# Designing an antibody against a Salmonella oxidoreductase

The target is an Ldh family oxidoreductase from Salmonella enterica, possibly just one domain of it.

Target sequence: MKVAFEELKGAFYRVLRSRNIAEDTADACAEMFARTTESGVYSHGVNRFPRFIQQLDNGDIIPDAKPQRVTSLGAIEQWDAQRAIGNLTAKKMMDRAIELASDHGIGLVALRNANHWMRGGSYGWQAAEKGYIGICWTNSIARSE

Starting antibody Fv: VH: EVQLVQSGAEVKKPGESLKISCKGSGYTFTDYQIHWVRQAPGQRLEWMGSIQAYNGETAYNQKFKDRFVFSLDTSVSTAYLQISSLKAEDTAVYYCARLRTSALDYWGQGTTVTVSS VL: DIQMTQSPSSVSASVGDRVTITCSASQGDVYYINWYQQKPGKAPKLLIYHNNKLESGVPSRFSGSGSGTDFTLTISSLQPEDFATYYCQYLHSSIMTFGGGTKLEIK

Predicted starting complex, target first:
Amino acid sequence: MKVAFEELKGAFYRVLRSRNIAEDTADACAEMFARTTESGVYSHGVNRFPRFIQQLDNGDIIPDAKPQRVTSLGAIEQWDAQRAIGNLTAKKMMDRAIELASDHGIGLVALRNANHWMRGGSYGWQAAEKGYIGICWTNSIARSE
Amino acid sequence: EVQLVQSGAEVKKPGESLKISCKGSGYTFTDYQIHWVRQAPGQRLEWMGSIQAYNGETAYNQKFKDRFVFSLDTSVSTAYLQISSLKAEDTAVYYCARLRTSALDYWGQGTTVTVSS
Amino acid sequence: DIQMTQSPSSVSASVGDRVTITCSASQGDVYYINWYQQKPGKAPKLLIYHNNKLESGVPSRFSGSGSGTDFTLTISSLQPEDFATYYCQYLHSSIMTFGGGTKLEIK
């Protein structure tokens, strides 16, 4: 990829805005796709964006849905993503886990009804930047060649 | 301005074939799906299926998987519906429409197909 | 697949009346529903998308509401141009379903 970060983010943003995604949501989502592509993880950045838009158009992703907490037990919470935008939801849930860890020494958030997180490594880096160890896993559909 | 312009009315006999065109303009054709919707005289709207303009991927209502074929020519921003082995029950108006986040925001004017012996 | 049931199938009303049309889903996993208006001999026109959002150029007398399994389209004060057939629609996993339609006729 030889496109400047801002040009790539701008392209993602324009496509998201064409679907009436709110400006702040479109900006955050475009940023995450562009950051993933800039880091060289094209399979979950620019190369994944068309499938993401197809899922959005098909009603599989609900762009204005909000994740909702279902259960809370101290440092452990279960959340329902409500089919919200996957990478934005995963980012929010790691922030929540970090918050729980600051209070309890460890924090764990489980998520259901979630869309694809795109780059799982992004959330480990998110935790590390704040001085925590982040461990993430998810179910994914793997396609072998 | 976004427009979908369909080919003109067709009168056919049973057993013949036809191909309806749907030309998009005023937007980037490959950014959106095209959906096909049928309406027999006096009847409800009936979803037939869709085609993704950027890669040609299709989804068909199971009712229409045998004689109905969606295709594209992206060089002229056009989607096609081909119907083979026409039957009298295929008499209907056929619409194409553009999908934007689960909703069909722009529709073609419809192509009236009459199949009679 | 989710079935969408509209009611009533037809309604007679006068100019100035308030009309409510309902659309019920066979399952509770319906997040977004859309509403269309169709006049005789014309293509359908999108009115309301994503339950309650007005499409550009649609008069404010149209509104949508509902969630879960039950959704409504309301016309607060009928105008002569509102006599048409109305459809609800759902899309999930590339499968689209239309309701059976509600014909709104002048009384």

The site combines helical residues, including Arg14, Ser18, Arg19 and Leu56 to Asn58, with loop residues such as Asp60, Ile62 to Asp64, Gln82 and Arg83. Antibody residues carry H: (heavy) or L: (light), target residues have no prefix, and numbering is sequential along each chain.

Every structure and binding effect here is computed, not measured. Each step mutates the current lead, the best design so far, and is compared with it.

## Step 1: H:T101Y

What does tyrosine do at this CDR-H3 position?

Prediction: It ranks far worse. H:Thr101 nestles against Arg19 and Leu56 while its backbone hydrogen-bonds to Asp57. The mutant cannot be placed reliably, perhaps because the ring needs too much room.

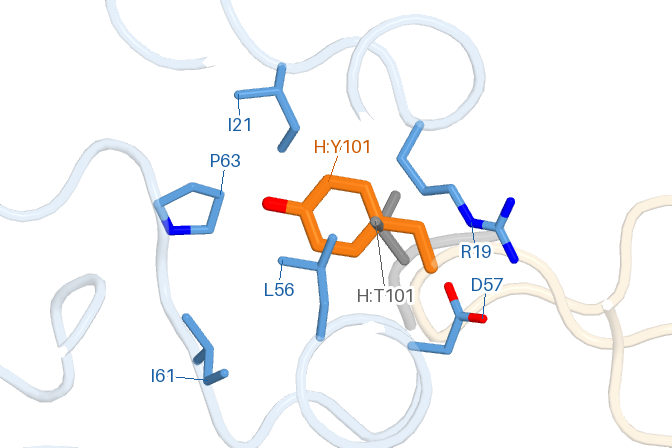
H:T101Y near Arg19, Leu56 and Asp57, with the old side chain gray, the new one orange and target residues blue. Each close-up shows one of several predicted models, with close polar atoms joined by dashes; the discussion ignores those that don't recur across predictions.

## Step 2: L:S93G

How does glycine fare in CDR-L3?

Prediction: Predicted binding is much weaker. L:Ser93 bonds to Asp60 through both side chain and backbone, and to the backbone of Asn58. Glycine leaves the binding mode uncertain, possibly by loosening the loop.

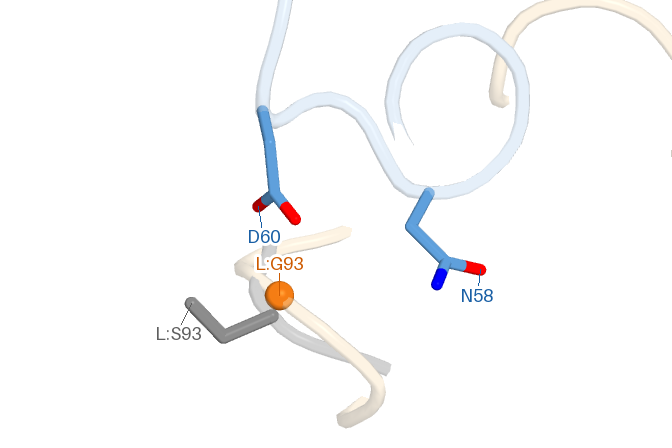
L:S93G overlaid on the earlier pose, near Asn58 and Asp60.

## Step 3: H:L99D/L:Y90R/L:L91R

What follows from adding three charges to the CDR3 loops?

Prediction: The design is far inferior by the score. H:Leu99 rests on Asp57 and L:Leu91 on Asn58, while L:Tyr90 only grazes Arg83. No dependable pose emerges. Aspartate beside Asp57 and arginine beside Arg83 could both meet repulsion.

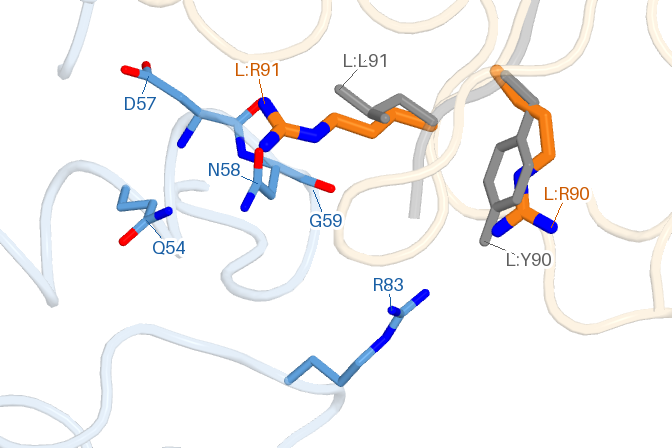
L:Y90R/L:L91R overlaid on the earlier pose, near Asp57, Asn58 and Arg83.

## Step 4: L:D29V/L:Y31Q/L:Y49P

How do two CDR-L1 mutations combine with a framework proline?

Prediction: They rank worse. L:Val29 has a backbone hydrogen bond to Arg83 in place of the aspartate's salt bridge. L:Gln31 keeps Ile62 and Arg83 but loses Gln82, and L:Pro49 gives up the hydrogen bond to Asn20. L:His92 also releases Asp60, so the cost may be shared.

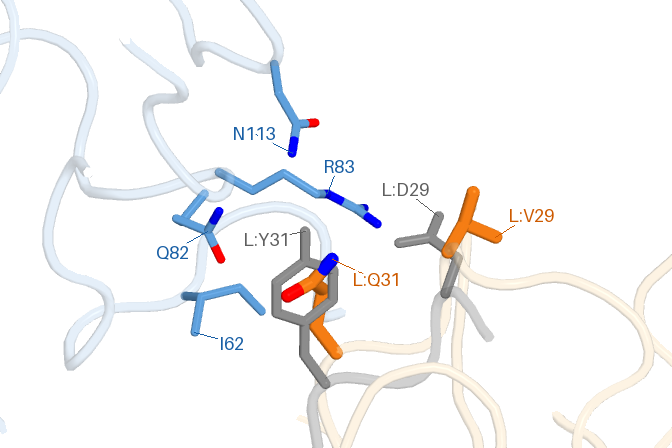
L:D29V/L:Y31Q near Ile62, Gln82 and Arg83.

## Step 5: H:R100N

What happens when a CDR-H3 arginine becomes asparagine?

Prediction: Predicted binding is stronger. H:Asn100 lies against Arg19, as the arginine did, and adds a hydrogen bond to the Ser18 backbone. H:Tyr32 gains one to Ser18 too. Removing a positive charge beside Arg19 probably helps as well. This becomes the current lead.

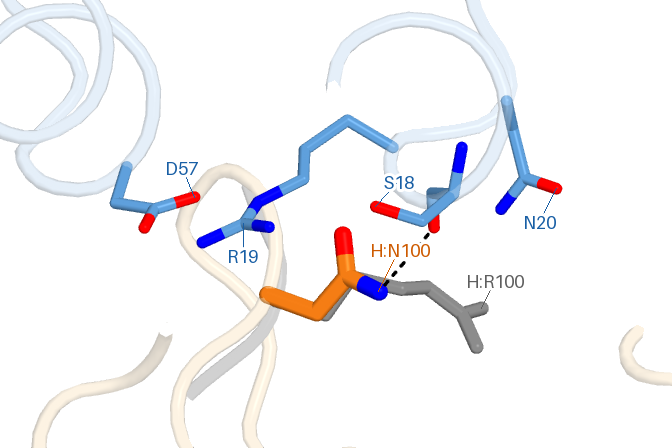
H:R100N near Ser18 and Arg19.

## Step 6: H:T101G/L:V30P/L:Y31I

What comes of glycine in CDR-H3 with proline and isoleucine in CDR-L1?

Prediction: The set is predicted to be severely damaging, and its placement is unclear. Glycine removes the side chain touching Arg19 and Leu56, and isoleucine replaces the ring covering Ile62, Gln82 and Arg83. L:Val30 has no lasting contact, but proline could reshape its loop.

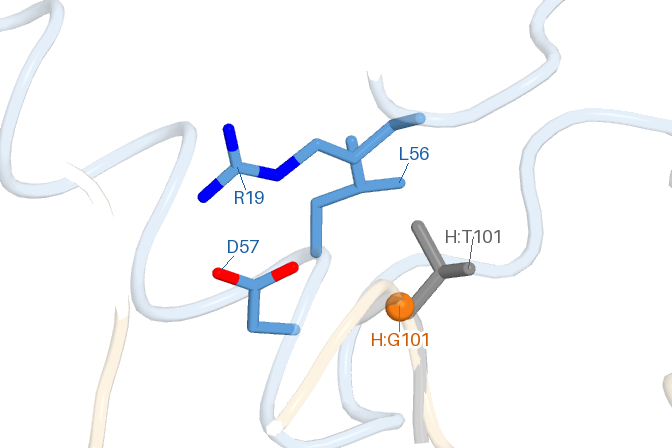
H:T101G overlaid on the earlier pose, near Arg19, Leu56 and Asp57.

## Step 7: H:N100L/L:Y31W/L:L91R

How do leucine, tryptophan and arginine fare across three loops?

Prediction: They rank far worse, with no trustworthy pose. Leucine cannot make the side-chain bond to Ser18, tryptophan adds bulk by Ile62, and arginine may crowd Asn58. L:L91R has now appeared in two losing sets, though never alone.

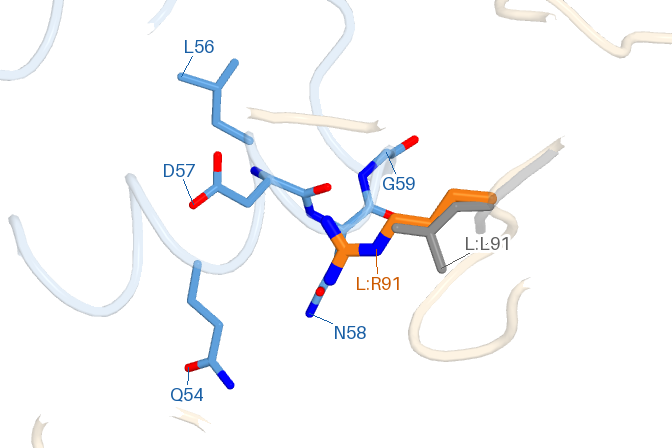
L:L91R overlaid on the earlier pose, near Asp57 and Asn58.

## Step 8: H:N100E/L:Y49S/L:L91H

What is the effect of these three polar substitutions?

Prediction: Predicted binding is much weaker. The mutations replace the asparagine bonded to Ser18, a tyrosine now only brushing Asn20, and the leucine on Asn58. Glutamate might seem suited to nearby Arg19, but the modelled complex is too uncertain to show a pairing or explain the loss.

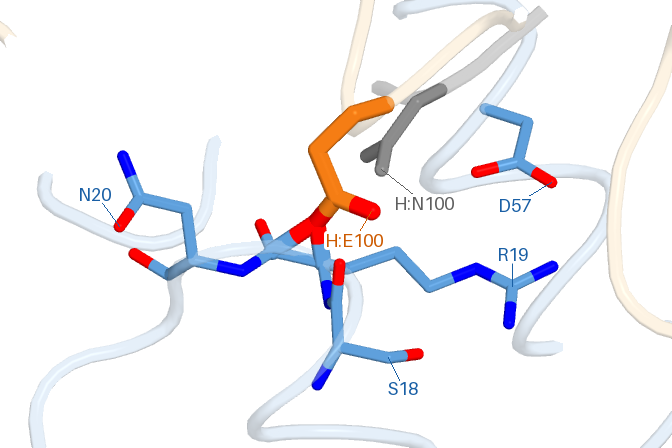
H:N100E near Ser18, Arg19 and Asp57.

## Step 9: H:T101V/L:Y31K/L:L91I

What do two branched side chains and a lysine bring?

Prediction: The design is superior by the score. H:Val101, shaped like threonine but nonpolar, keeps the old contacts and reaches Pro63. L:Lys31 stays against Ile62 and Gln82, hydrogen-bonding to the latter but leaving Arg83. L:Ile91 still rests on Asn58. The gains apparently outweigh H:Asn100 losing its Ser18 bond, and all three mutations carry forward.

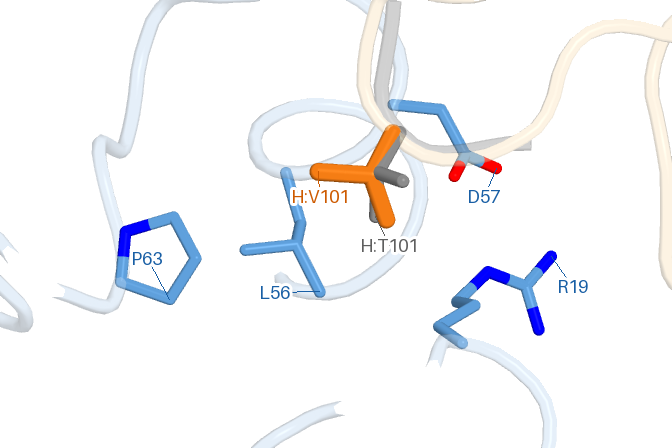
H:T101V near Arg19, Leu56, Asp57 and Pro63.

## Step 10: H:Q33L/L:D29E/L:S93Y

What happens when CDR-H1, CDR-L1 and CDR-L3 change together?

Prediction: The result ranks far worse. H:Leu33 cannot keep glutamine's hydrogen bond to Asn58. L:Glu29 retains the backbone bond to Arg83 but loses the salt bridge despite its unchanged charge. L:Tyr93 merely leans on Asp60, without serine's bonds to it and Asn58. These polar losses probably add up.

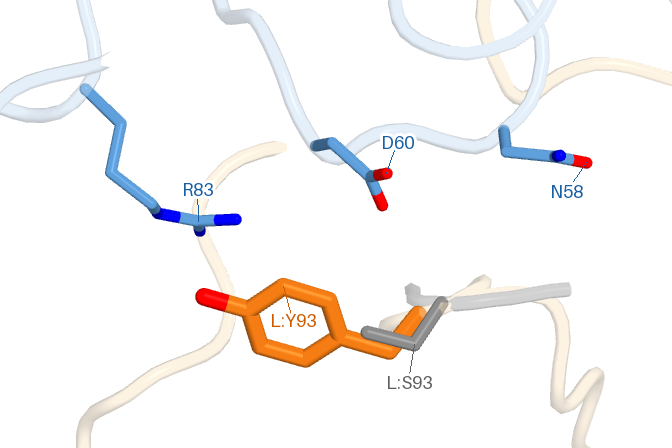
L:S93Y near Asn58, Asp60 and Arg83.

## Step 11: L:H92R

How does arginine compare with histidine in CDR-L3?

Prediction: It is predicted to be tolerated, ranking about the same. L:His92 hydrogen-bonds to Asp60 and Arg83. Arginine forms a salt bridge with Asp60 but presses its positive charge against Arg83, and the effects may cancel. The current lead keeps histidine.

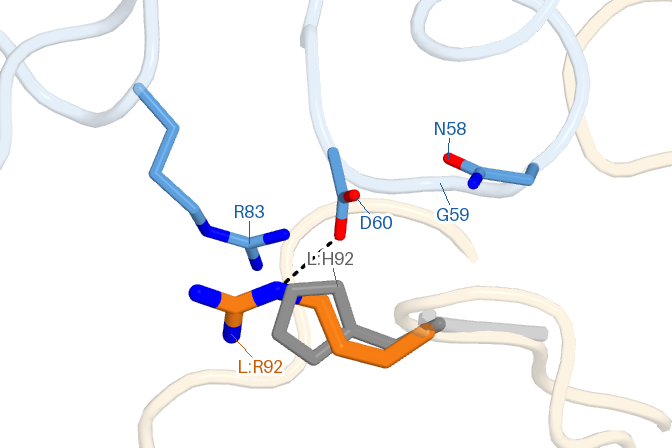
L:H92R near Asp60 and Arg83.

## Step 12: H:E57P/L:K31Y/L:Y32G

What follows when tyrosine returns to CDR-L1 alongside two other mutations?

Prediction: The design is far inferior by the score and cannot be positioned with confidence. H:Glu57 is only skimming Gln54, though proline may distort CDR-H2. L:Tyr31 served in earlier leads, so suspicion falls more on stripping away L:Tyr32, which covers Ile62 and Pro63 and hydrogen-bonds to Asp64.

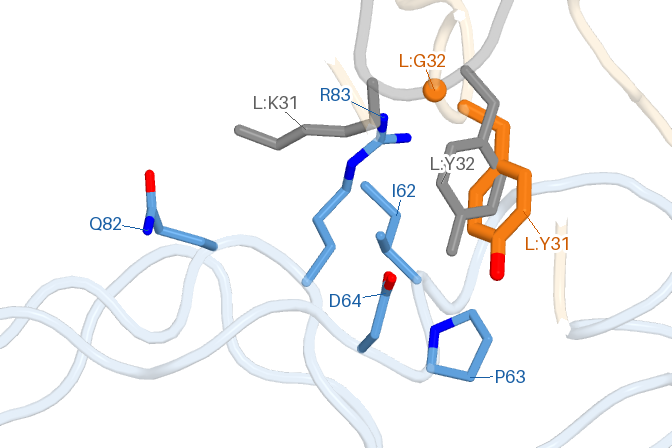
L:K31Y/L:Y32G near Ile62, Pro63, Asp64 and Gln82.

## Step 13: H:D31E/L:I91S/L:H92R

How does L:H92R fare alongside a longer CDR-H1 acid and a serine?

Prediction: The trio is predicted to be advantageous. H:Glu31 keeps its backbone bond to Arg19 and reaches Arg14 for a salt bridge. L:Ser91 trades packing on Asn58 for a hydrogen bond to its backbone. L:Arg92 also bonds to that backbone and pairs with Asp60, still close to Arg83. H:Asn100 regains its Ser18 bond.

Since L:H92R alone was neutral, the gain likely comes from its partners or the combination. All three join the current lead.

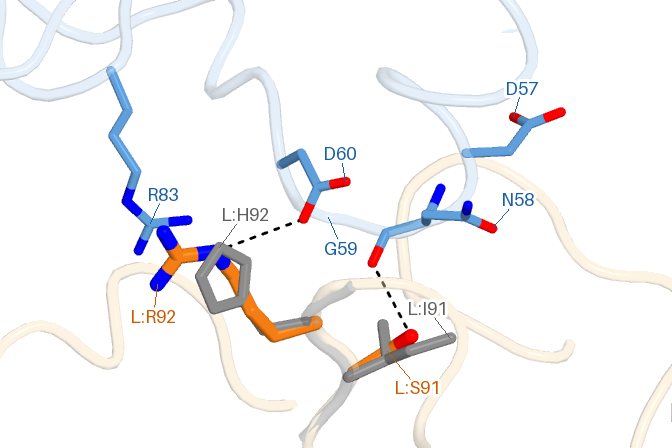
L:I91S/L:H92R near Asn58, Asp60 and Arg83.

## Step 14: H:Y32K/H:N100H/L:K31R

What do lysine, histidine and arginine do in these three loops?

Prediction: Predicted binding is much weaker. H:Lys32 and H:His100 both forfeit bonds to Ser18, and the lysine brings positive charge close to Arg19. L:Arg31 keeps the Gln82 bond but sets its charge near Arg83. H:Val101 also slips off Leu56. Repulsion and lost bonds plausibly act together.

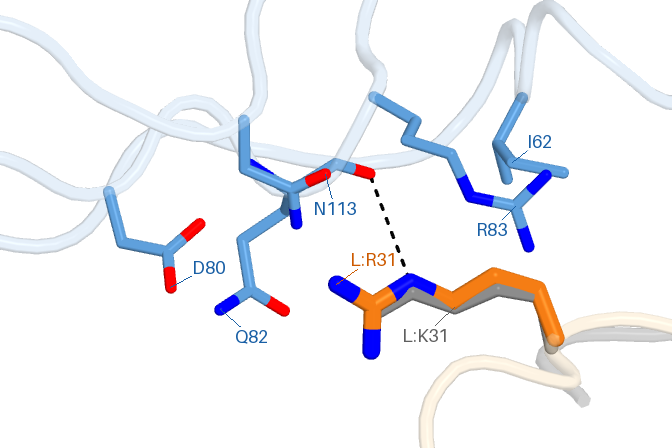
L:K31R near Ile62, Gln82 and Arg83.

## Step 15: H:S102P

How does proline behave at this CDR-H3 position?

Prediction: It ranks far worse, and no reliable pose is found. H:Ser102 makes a backbone-to-backbone hydrogen bond with Asp57. Proline has no amide hydrogen to donate and restricts loop shape, either of which could explain the result.

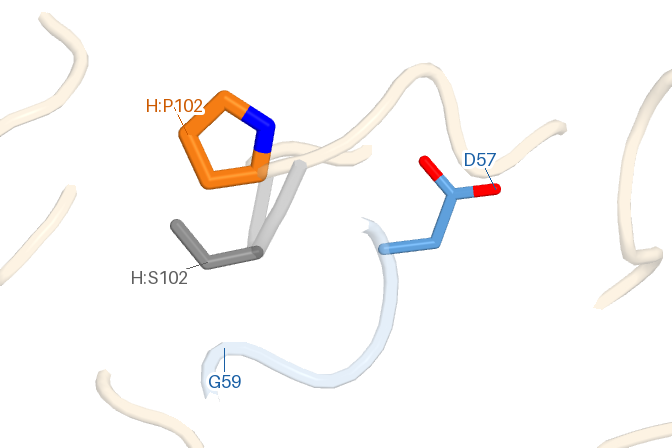
H:S102P overlaid on the earlier pose, near Asp57 and Gly59.

## Step 16: H:N55D/H:L99V/L:S93R

What comes of an acid in CDR-H2, valine in CDR-H3 and arginine in CDR-L3?

Prediction: They are about level by the score, so the current lead stays. H:Asp55, like the asparagine, makes no persistent contact, and H:Val99 still touches Asp57. L:Arg93 loses the side-chain bond to Asp60 but keeps the backbone one. Glycine and tyrosine here may therefore have disturbed more than a hydroxyl contact.

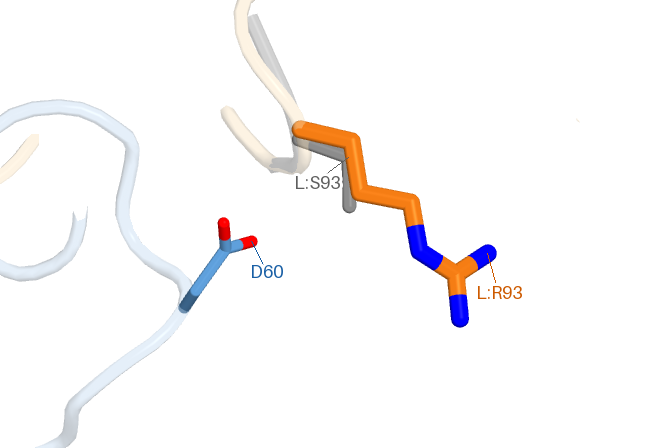
L:S93R near Asp60.

## The resulting design

The best design comes from step 13 and carries H:D31E/H:R100N/H:T101V/L:Y31K/L:L91S/L:H92R. It ranks far better than the start, with a confidently predicted interface.

Final sequence: VH: EVQLVQSGAEVKKPGESLKISCKGSGYTFTEYQIHWVRQAPGQRLEWMGSIQAYNGETAYNQKFKDRFVFSLDTSVSTAYLQISSLKAEDTAVYYCARLNVSALDYWGQGTTVTVSS VL: DIQMTQSPSSVSASVGDRVTITCSASQGDVKYINWYQQKPGKAPKLLIYHNNKLESGVPSRFSGSGSGTDFTLTISSLQPEDFATYYCQYSRSSIMTFGGGTKLEIK

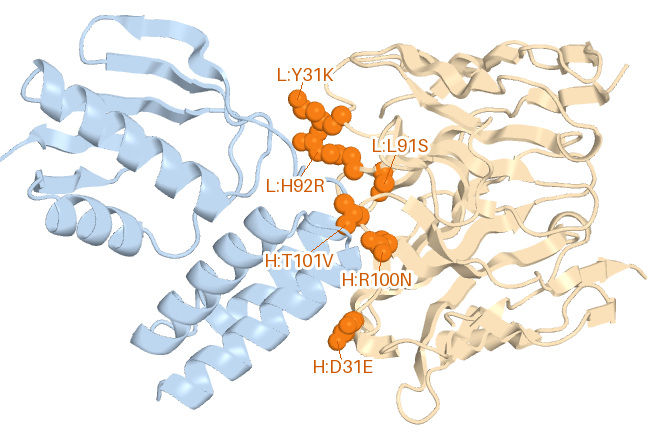
The final complex, target pale blue and antibody pale orange, with side chains that differ from the start as orange spheres.

## What the target wants

Around Arg14, Ser18 and Arg19, the predictions favor a long acid at H:31, tyrosine at H:32 and a small neutral hydrogen-bonder at H:100. At Leu56 and Asp57, they favor a compact branched side chain at H:101, an aliphatic one at H:99 and an intact backbone bond from H:102.

Asn58 and Asp60 suit polar partners: H:Gln33, L:Ser91, L:Ser93, L:Ser94, and histidine or arginine at L:92. Beyond them, the best design pairs L:Tyr32 and L:Lys53 with Asp64, L:Lys31 with Gln82, and L:Asp29 with Arg83.

The clearest things to avoid, each tested alone, are tyrosine at H:101, proline at H:102 and glycine at L:93. Combined mutations suggest, less firmly, avoiding arginine or histidine at L:91, removal of the L:Tyr32 ring, and extra positive charge near Arg19 or Arg83 without an acidic partner.